# Antibody variants against a Nostocales chromosome segregation ATPase

Target, a chromosome segregation ATPase from Nostocales: MPDTSTLEPLQNMPPLQQDEPSFPLPTTGNWYLLNVRSKKRESFLKYLNLAIAQHNLQEVILEVQIPQDKVYEDIVLVNLSNFNIANSELKKVEHFQSIQRKPLSLQQVSRMIRTE

Starting antibody Fv, numbered sequentially along each chain: VH: QVQLVESGGGVVRPGRSLRLSCAASGFTFYTHAMNWVRQAPGKGLEWVAYISNILGRIYYRDSVKGRFTISRDDSKNTLYLQMNSLRTEDTAVYYCARDSLIFLPENVYSRVMDVWGLGTTVTVSS VL: DIVMTQSPLSLSVTPGEPASISCRSSQSLLYNGRYNFLDWYLQKPGHSPQLLIYLASNRFSGVPDRFSGSGSGTEYTLKISRVEAEDVGVYYCMQSLQRPYTFGQGTKLEIK

All structures and binding outcomes here were computed predictions, not measurements.

## 1. Heavy R57S and V108Y

Relative to the starting reference, heavy R57S with V108Y was predicted to bind far worse. Heavy Arg57 had rested against target Gln58 and hydrogen-bonded to the backbone of target Ile61 and Leu62, while heavy Val108 only grazed the surface. The variant could not be placed reliably on the target. Serine may have been too short to replace arginine, but the bulky tyrosine could also have been responsible. Neither change was kept.

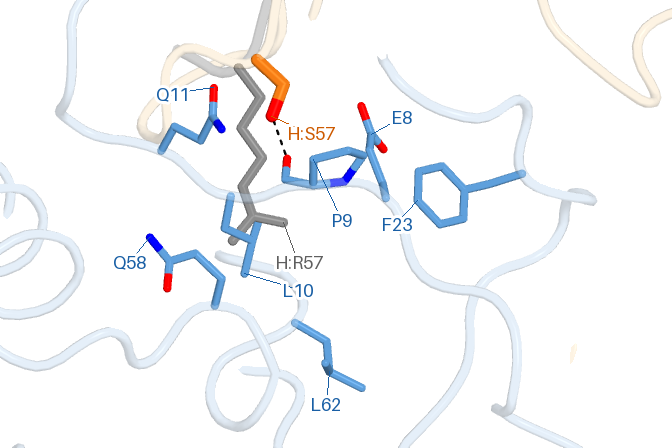
Heavy R57S, with the old side chain gray, the new one orange, and target residues including Phe23, Gln58 and Leu62 blue. Throughout, dashed lines are the polar contacts of just the one model drawn; the text counts only contacts that most of the models share.

## 2. Heavy L101V and L104H

The sequence containing heavy L101V and L104H was predicted to bind about as tightly as the reference. The shorter heavy Val101 hardly reached target Gln65, and heavy His104 found no lasting partner. The binder shifted, losing hydrogen bonds to target Gln65 and Gln68 but gaining packing against target Leu45, Ile66 and Ile113, which perhaps compensated. The reference stayed.

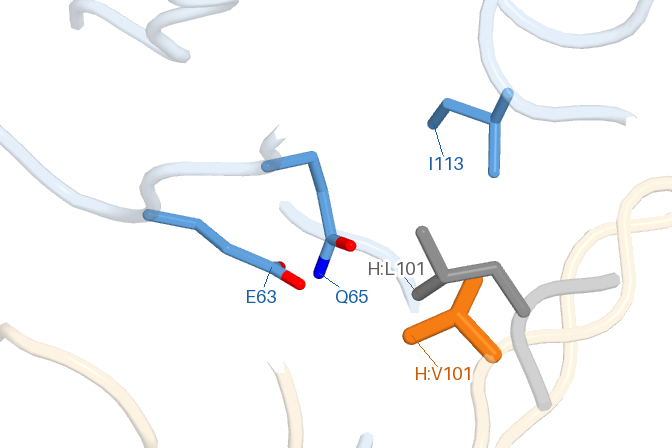
Heavy L101V with target Glu63, Gln65 and Ile113.

## 3. Light L97I

The model suggested that light L97I left affinity about where it was. Leucine had brushed target Pro24, Leu25 and Pro26, and isoleucine still brushed the first two. Such loose contact apparently did little to distinguish the isomers, and leucine remained.

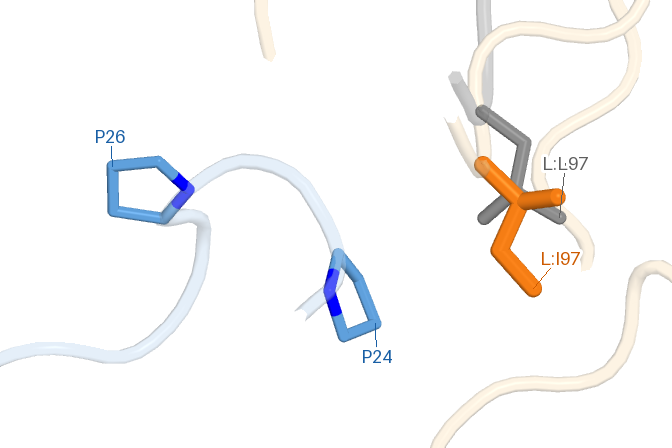
Light L97I with target Pro24 and Pro26.

## 4. Heavy N107D and light R99L

With heavy N107D and light R99L, binding was expected to increase over the reference. Heavy Asn107 had hydrogen-bonded to target Asn30 and the backbone of target Gly29; aspartate lay against target Leu106 instead. Light Leu99 settled onto target Phe23, which arginine had only skimmed. A nonpolar side chain plausibly suited that aromatic ring better, though neither change was tested alone. Both were carried forward.

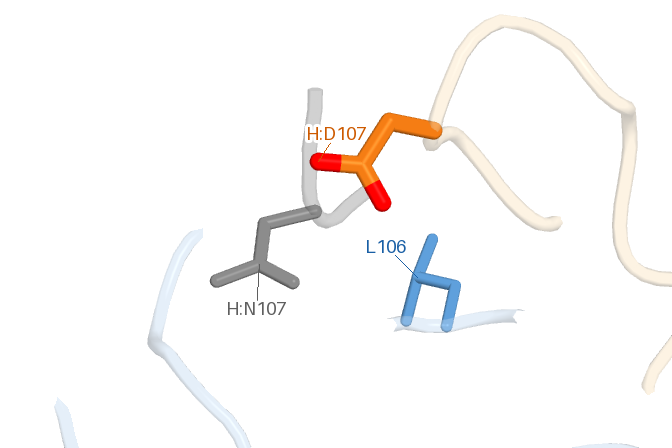
Heavy N107D near target Leu106, with the old binder superimposed on the new pose.

## 5. Heavy V108D and light P100S

The variant with heavy V108D and light P100S was predicted to bind less strongly than the reference. Heavy position 108 still grazed target Leu106, and light position 100 had no stable contact either way. New contacts appeared elsewhere, including a salt bridge from heavy Lys65 to target Asp19, so the contacts did not explain the decline. Both changes were dropped.

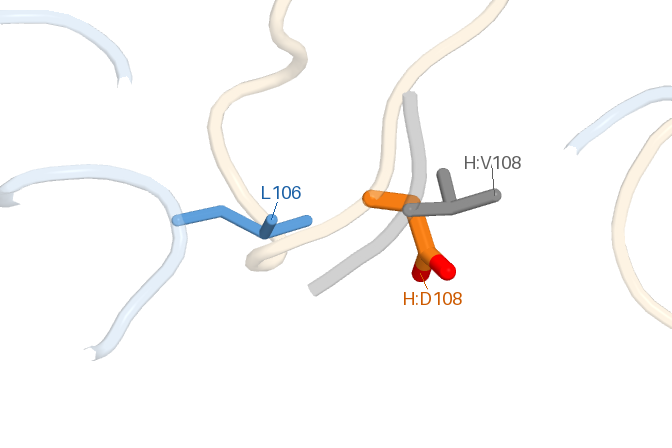
Heavy V108D with target Leu106.

## 6. Heavy D99T

Relative to the reference, heavy D99T was predicted to bind better. Neither side chain consistently touched the target. Elsewhere, heavy Thr31 gained packing against target Ile66, heavy Phe103 reached target Ile113, and heavy Asn53 hydrogen-bonded to the backbone of target Val64, while heavy Asp107 eased off target Leu106. The benefit seemed indirect, perhaps because a neutral residue let the heavy CDR3 loop settle differently. The change was kept.

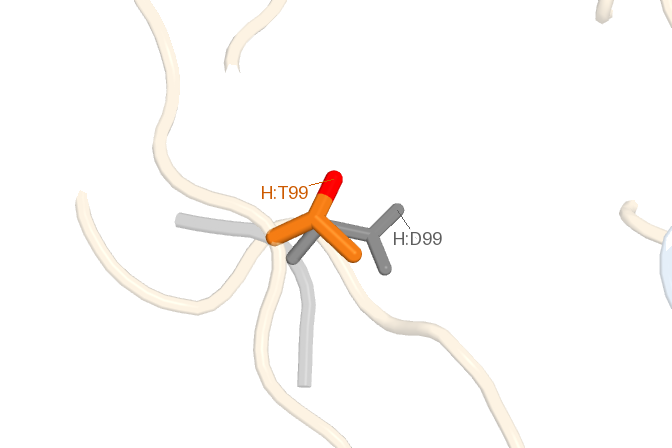
Heavy D99T, with no target residue close enough to draw.

## 7. Heavy D107N and light S96R

The sequence containing heavy D107N and light S96R was predicted to bind more loosely. Heavy Asn107 recovered its hydrogen bonds to target Gly29 and Asn30, but the contacts just gained by heavy Thr31 and Asn53 disappeared. Light position 96 had no regular partner before or after. Restoring hydrogen bonds thus did not ensure a predicted gain, although the larger arginine might have done indirect harm. The reference stood.

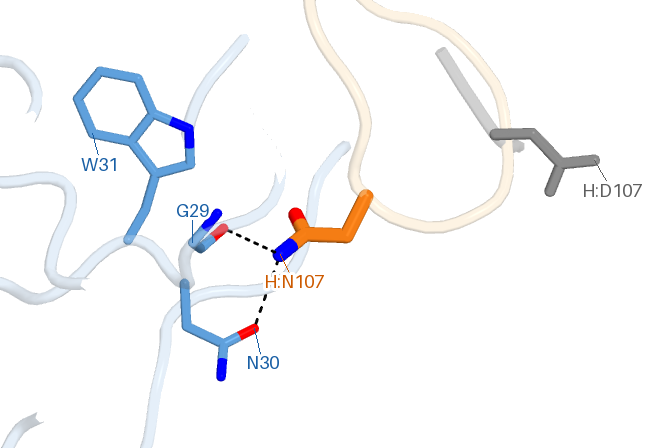
Heavy D107N near target Gly29, Asn30 and Trp31, with the old binder superimposed on the new pose.

## 8. Light Y31V and L99F

The model suggested that light Y31V with L99F lowered affinity. Light Tyr31 had lain against target Pro26, whereas valine only brushed target Thr27. Light Phe99 lost the faint contact leucine had with target Ser22 and Phe23. The binder also moved, separating heavy Tyr59 from target Glu20. Aromatic rings often stack well on proline, so losing that pairing may have contributed. Neither change was retained.

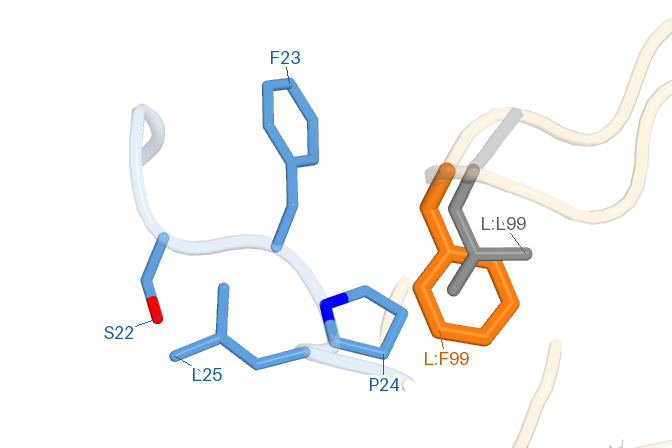
Light L99F with target Ser22, Phe23, Pro24 and Leu25.

## 9. Heavy I58L and I102L

With heavy I58L and I102L, binding was expected to rise relative to the reference. Heavy position 58 moved from skimming target Gln17 and Glu20 to skimming target Gln18, and heavy position 102 made no persistent contact in either form. These small differences did not account for the gain. The pair entered the reference.

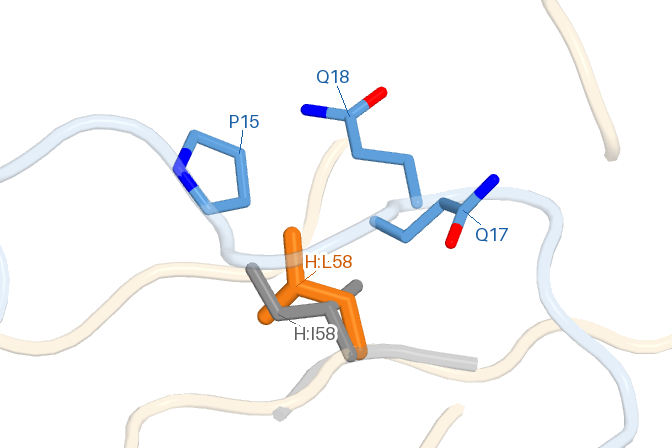
Heavy I58L with target Pro15, Gln17 and Gln18.

## 10. Light Y31L

The light Y31L variant was predicted to bind less strongly. Leucine packed against target Pro26 as tyrosine had, so the partner was unchanged. Together with the earlier valine variant, this suggested that the site preferred tyrosine's flat ring or its hydroxyl to a purely aliphatic side chain. Tyrosine stayed.

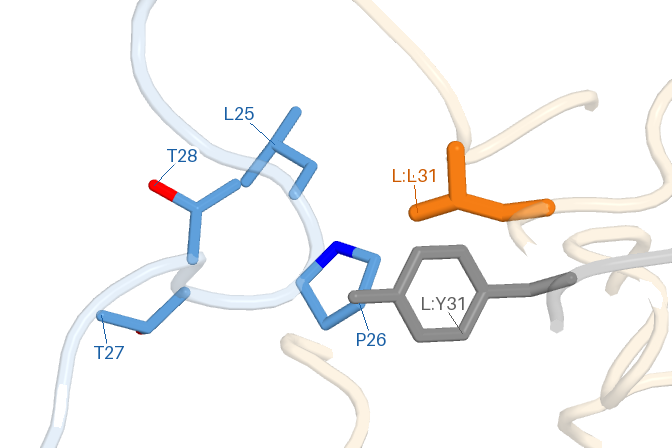
Light Y31L with target Leu25, Pro26, Thr27 and Thr28.

## 11. Heavy L55F

Compared with the reference, heavy L55F was expected to bind far worse. Leucine had fitted against the target strand at Glu63 and Val64. Phenylalanine kept target Val64, lost Glu63 and reached the target's helical Leu48, Asn49 and Ile52. Touching more residues did not help, possibly because the rigid ring fitted poorly between strand and helix. The change was discarded.

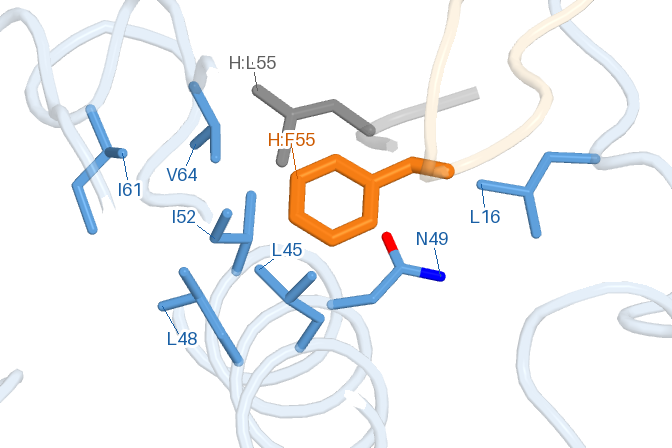
Heavy L55F with target residues including Leu48, Asn49, Ile52 and Val64.

## 12. Heavy R57Y and L104T

The sequence containing heavy R57Y and L104T was predicted to bind more tightly. Heavy Arg57 had hydrogen-bonded to the target backbone at Gln58, Ile61 and Leu62. Tyrosine retained the Ile61 bond and packed against target Pro21, Ile52, Gln58 and Leu62, so broader ring contact may have outweighed the lost bonds. Heavy position 104 still lacked a stable partner, but an indirect contribution remained possible.

Elsewhere, target Glu20 gained a salt bridge with heavy Lys65 and a hydrogen bond from the heavy Tyr60 backbone, while light Tyr31 lost its packing against target Pro26. Both changes were kept.

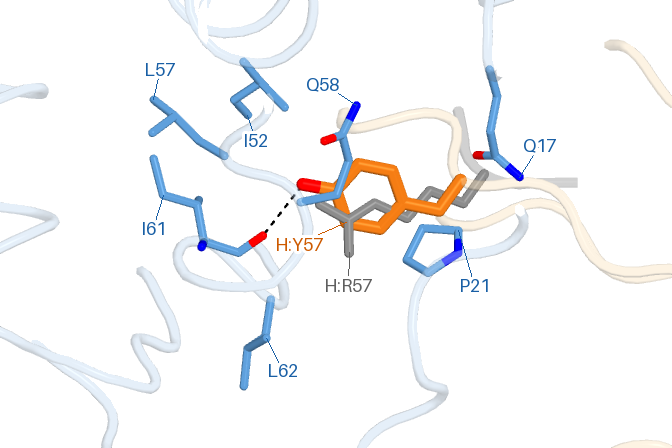
Heavy R57Y with target residues including Pro21, Ile52, Gln58, Ile61 and Leu62.

## 13. Heavy L55P and Y57R

The model suggested that heavy L55P with Y57R left affinity lower than before. Heavy Pro55 gave up leucine's contacts with target Ile61, Glu63 and Val64 for target Asn49, Ile52 and Gln58. Heavy Arg57 bonded to the target backbone but lacked tyrosine's packing against target Ile52, Gln58 and Leu62. The binder shifted, and heavy Ile54 lost its hold on target Leu45 and Asn49. As with phenylalanine, drift of heavy position 55 toward the helix may have been costly. Neither change was kept.

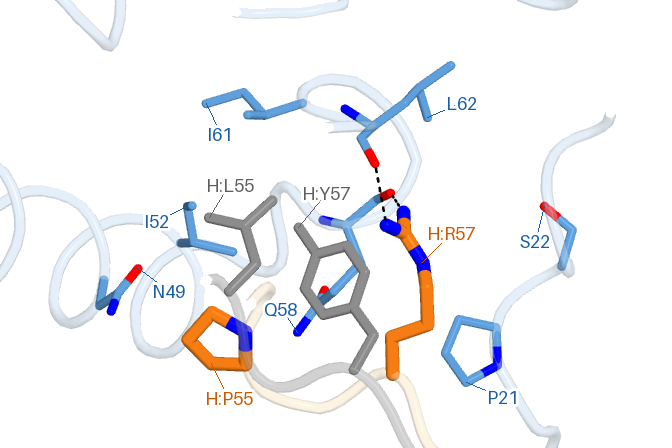
Heavy Y57R and L55P with target residues including Pro21, Asn49, Ile52 and Gln58.

## 14. Heavy F103V and V108N

With heavy F103V and V108N, binding was expected to fall below the reference. Heavy Phe103 had covered Leu106, Val109, Ser110 and Ile113 on a target helix, and valine retained only Ser110. Heavy Asn108 lost valine's glancing contact with target Leu106. Reduced coverage of this largely hydrophobic face seemed the likelier cause, even though heavy Leu101 picked up target Ile113, but the changes were not separated. Both were dropped.

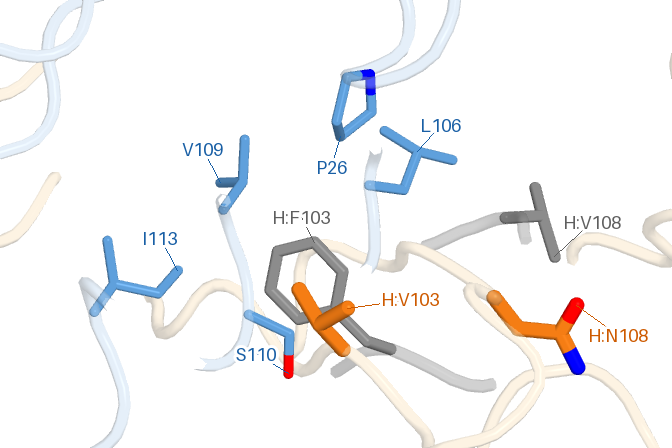
Heavy F103V and V108N with target Pro26, Leu106, Val109, Ser110 and Ile113.

## What the predictions favored

Variant 12 was the best overall and was predicted to bind far better than the start. It carried heavy R57Y, I58L, D99T, I102L, L104T and N107D, plus light R99L.

Final sequence: VH: QVQLVESGGGVVRPGRSLRLSCAASGFTFYTHAMNWVRQAPGKGLEWVAYISNILGYLYYRDSVKGRFTISRDDSKNTLYLQMNSLRTEDTAVYYCARTSLLFTPEDVYSRVMDVWGLGTTVTVSS VL: DIVMTQSPLSLSVTPGEPASISCRSSQSLLYNGRYNFLDWYLQKPGHSPQLLIYLASNRFSGVPDRFSGSGSGTEYTLKISRVEAEDVGVYYCMQSLQLPYTFGQGTKLEIK

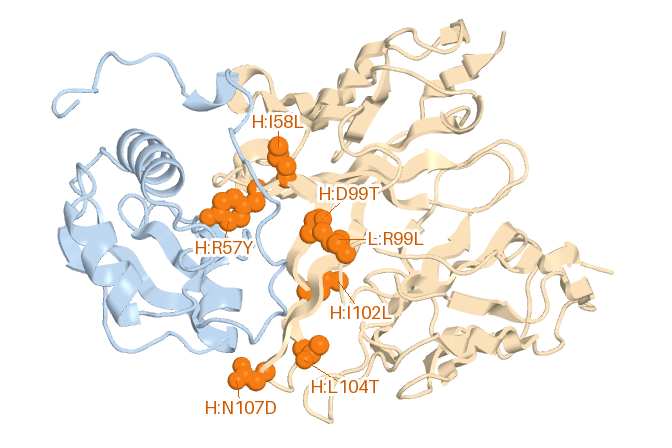
The final complex, with the target pale blue, the binder pale orange and side chains differing from the start as orange spheres.

Around the target's Ile61 to Ile66 stretch and the nearby helix, the predictions favored aliphatic heavy Ile54 and Leu55 beside heavy Tyr57, which combined ring packing with a hydrogen bond to the backbone. The target helix bearing Leu106 and Ile113 appeared to suit a large aromatic, heavy Phe103. Along the target loop from Phe23 to Thr27, the preferred design placed aromatic light Tyr31 and nonpolar light Leu99. Positively charged heavy Lys65 and Arg111 paired with target Glu20 and Glu63, although these two, like heavy Ile54, were never varied. Outside the direct contacts, threonine was favored over aspartate at heavy position 99, the only gain traced to a single change.

The clearest things to avoid were phenylalanine at heavy position 55 and an aliphatic replacement for light Tyr31. With less certainty, because the changes came in pairs, the predictions also disfavored proline at heavy position 55, small side chains at heavy positions 57 and 103, and polar or bulky replacements for heavy Val108.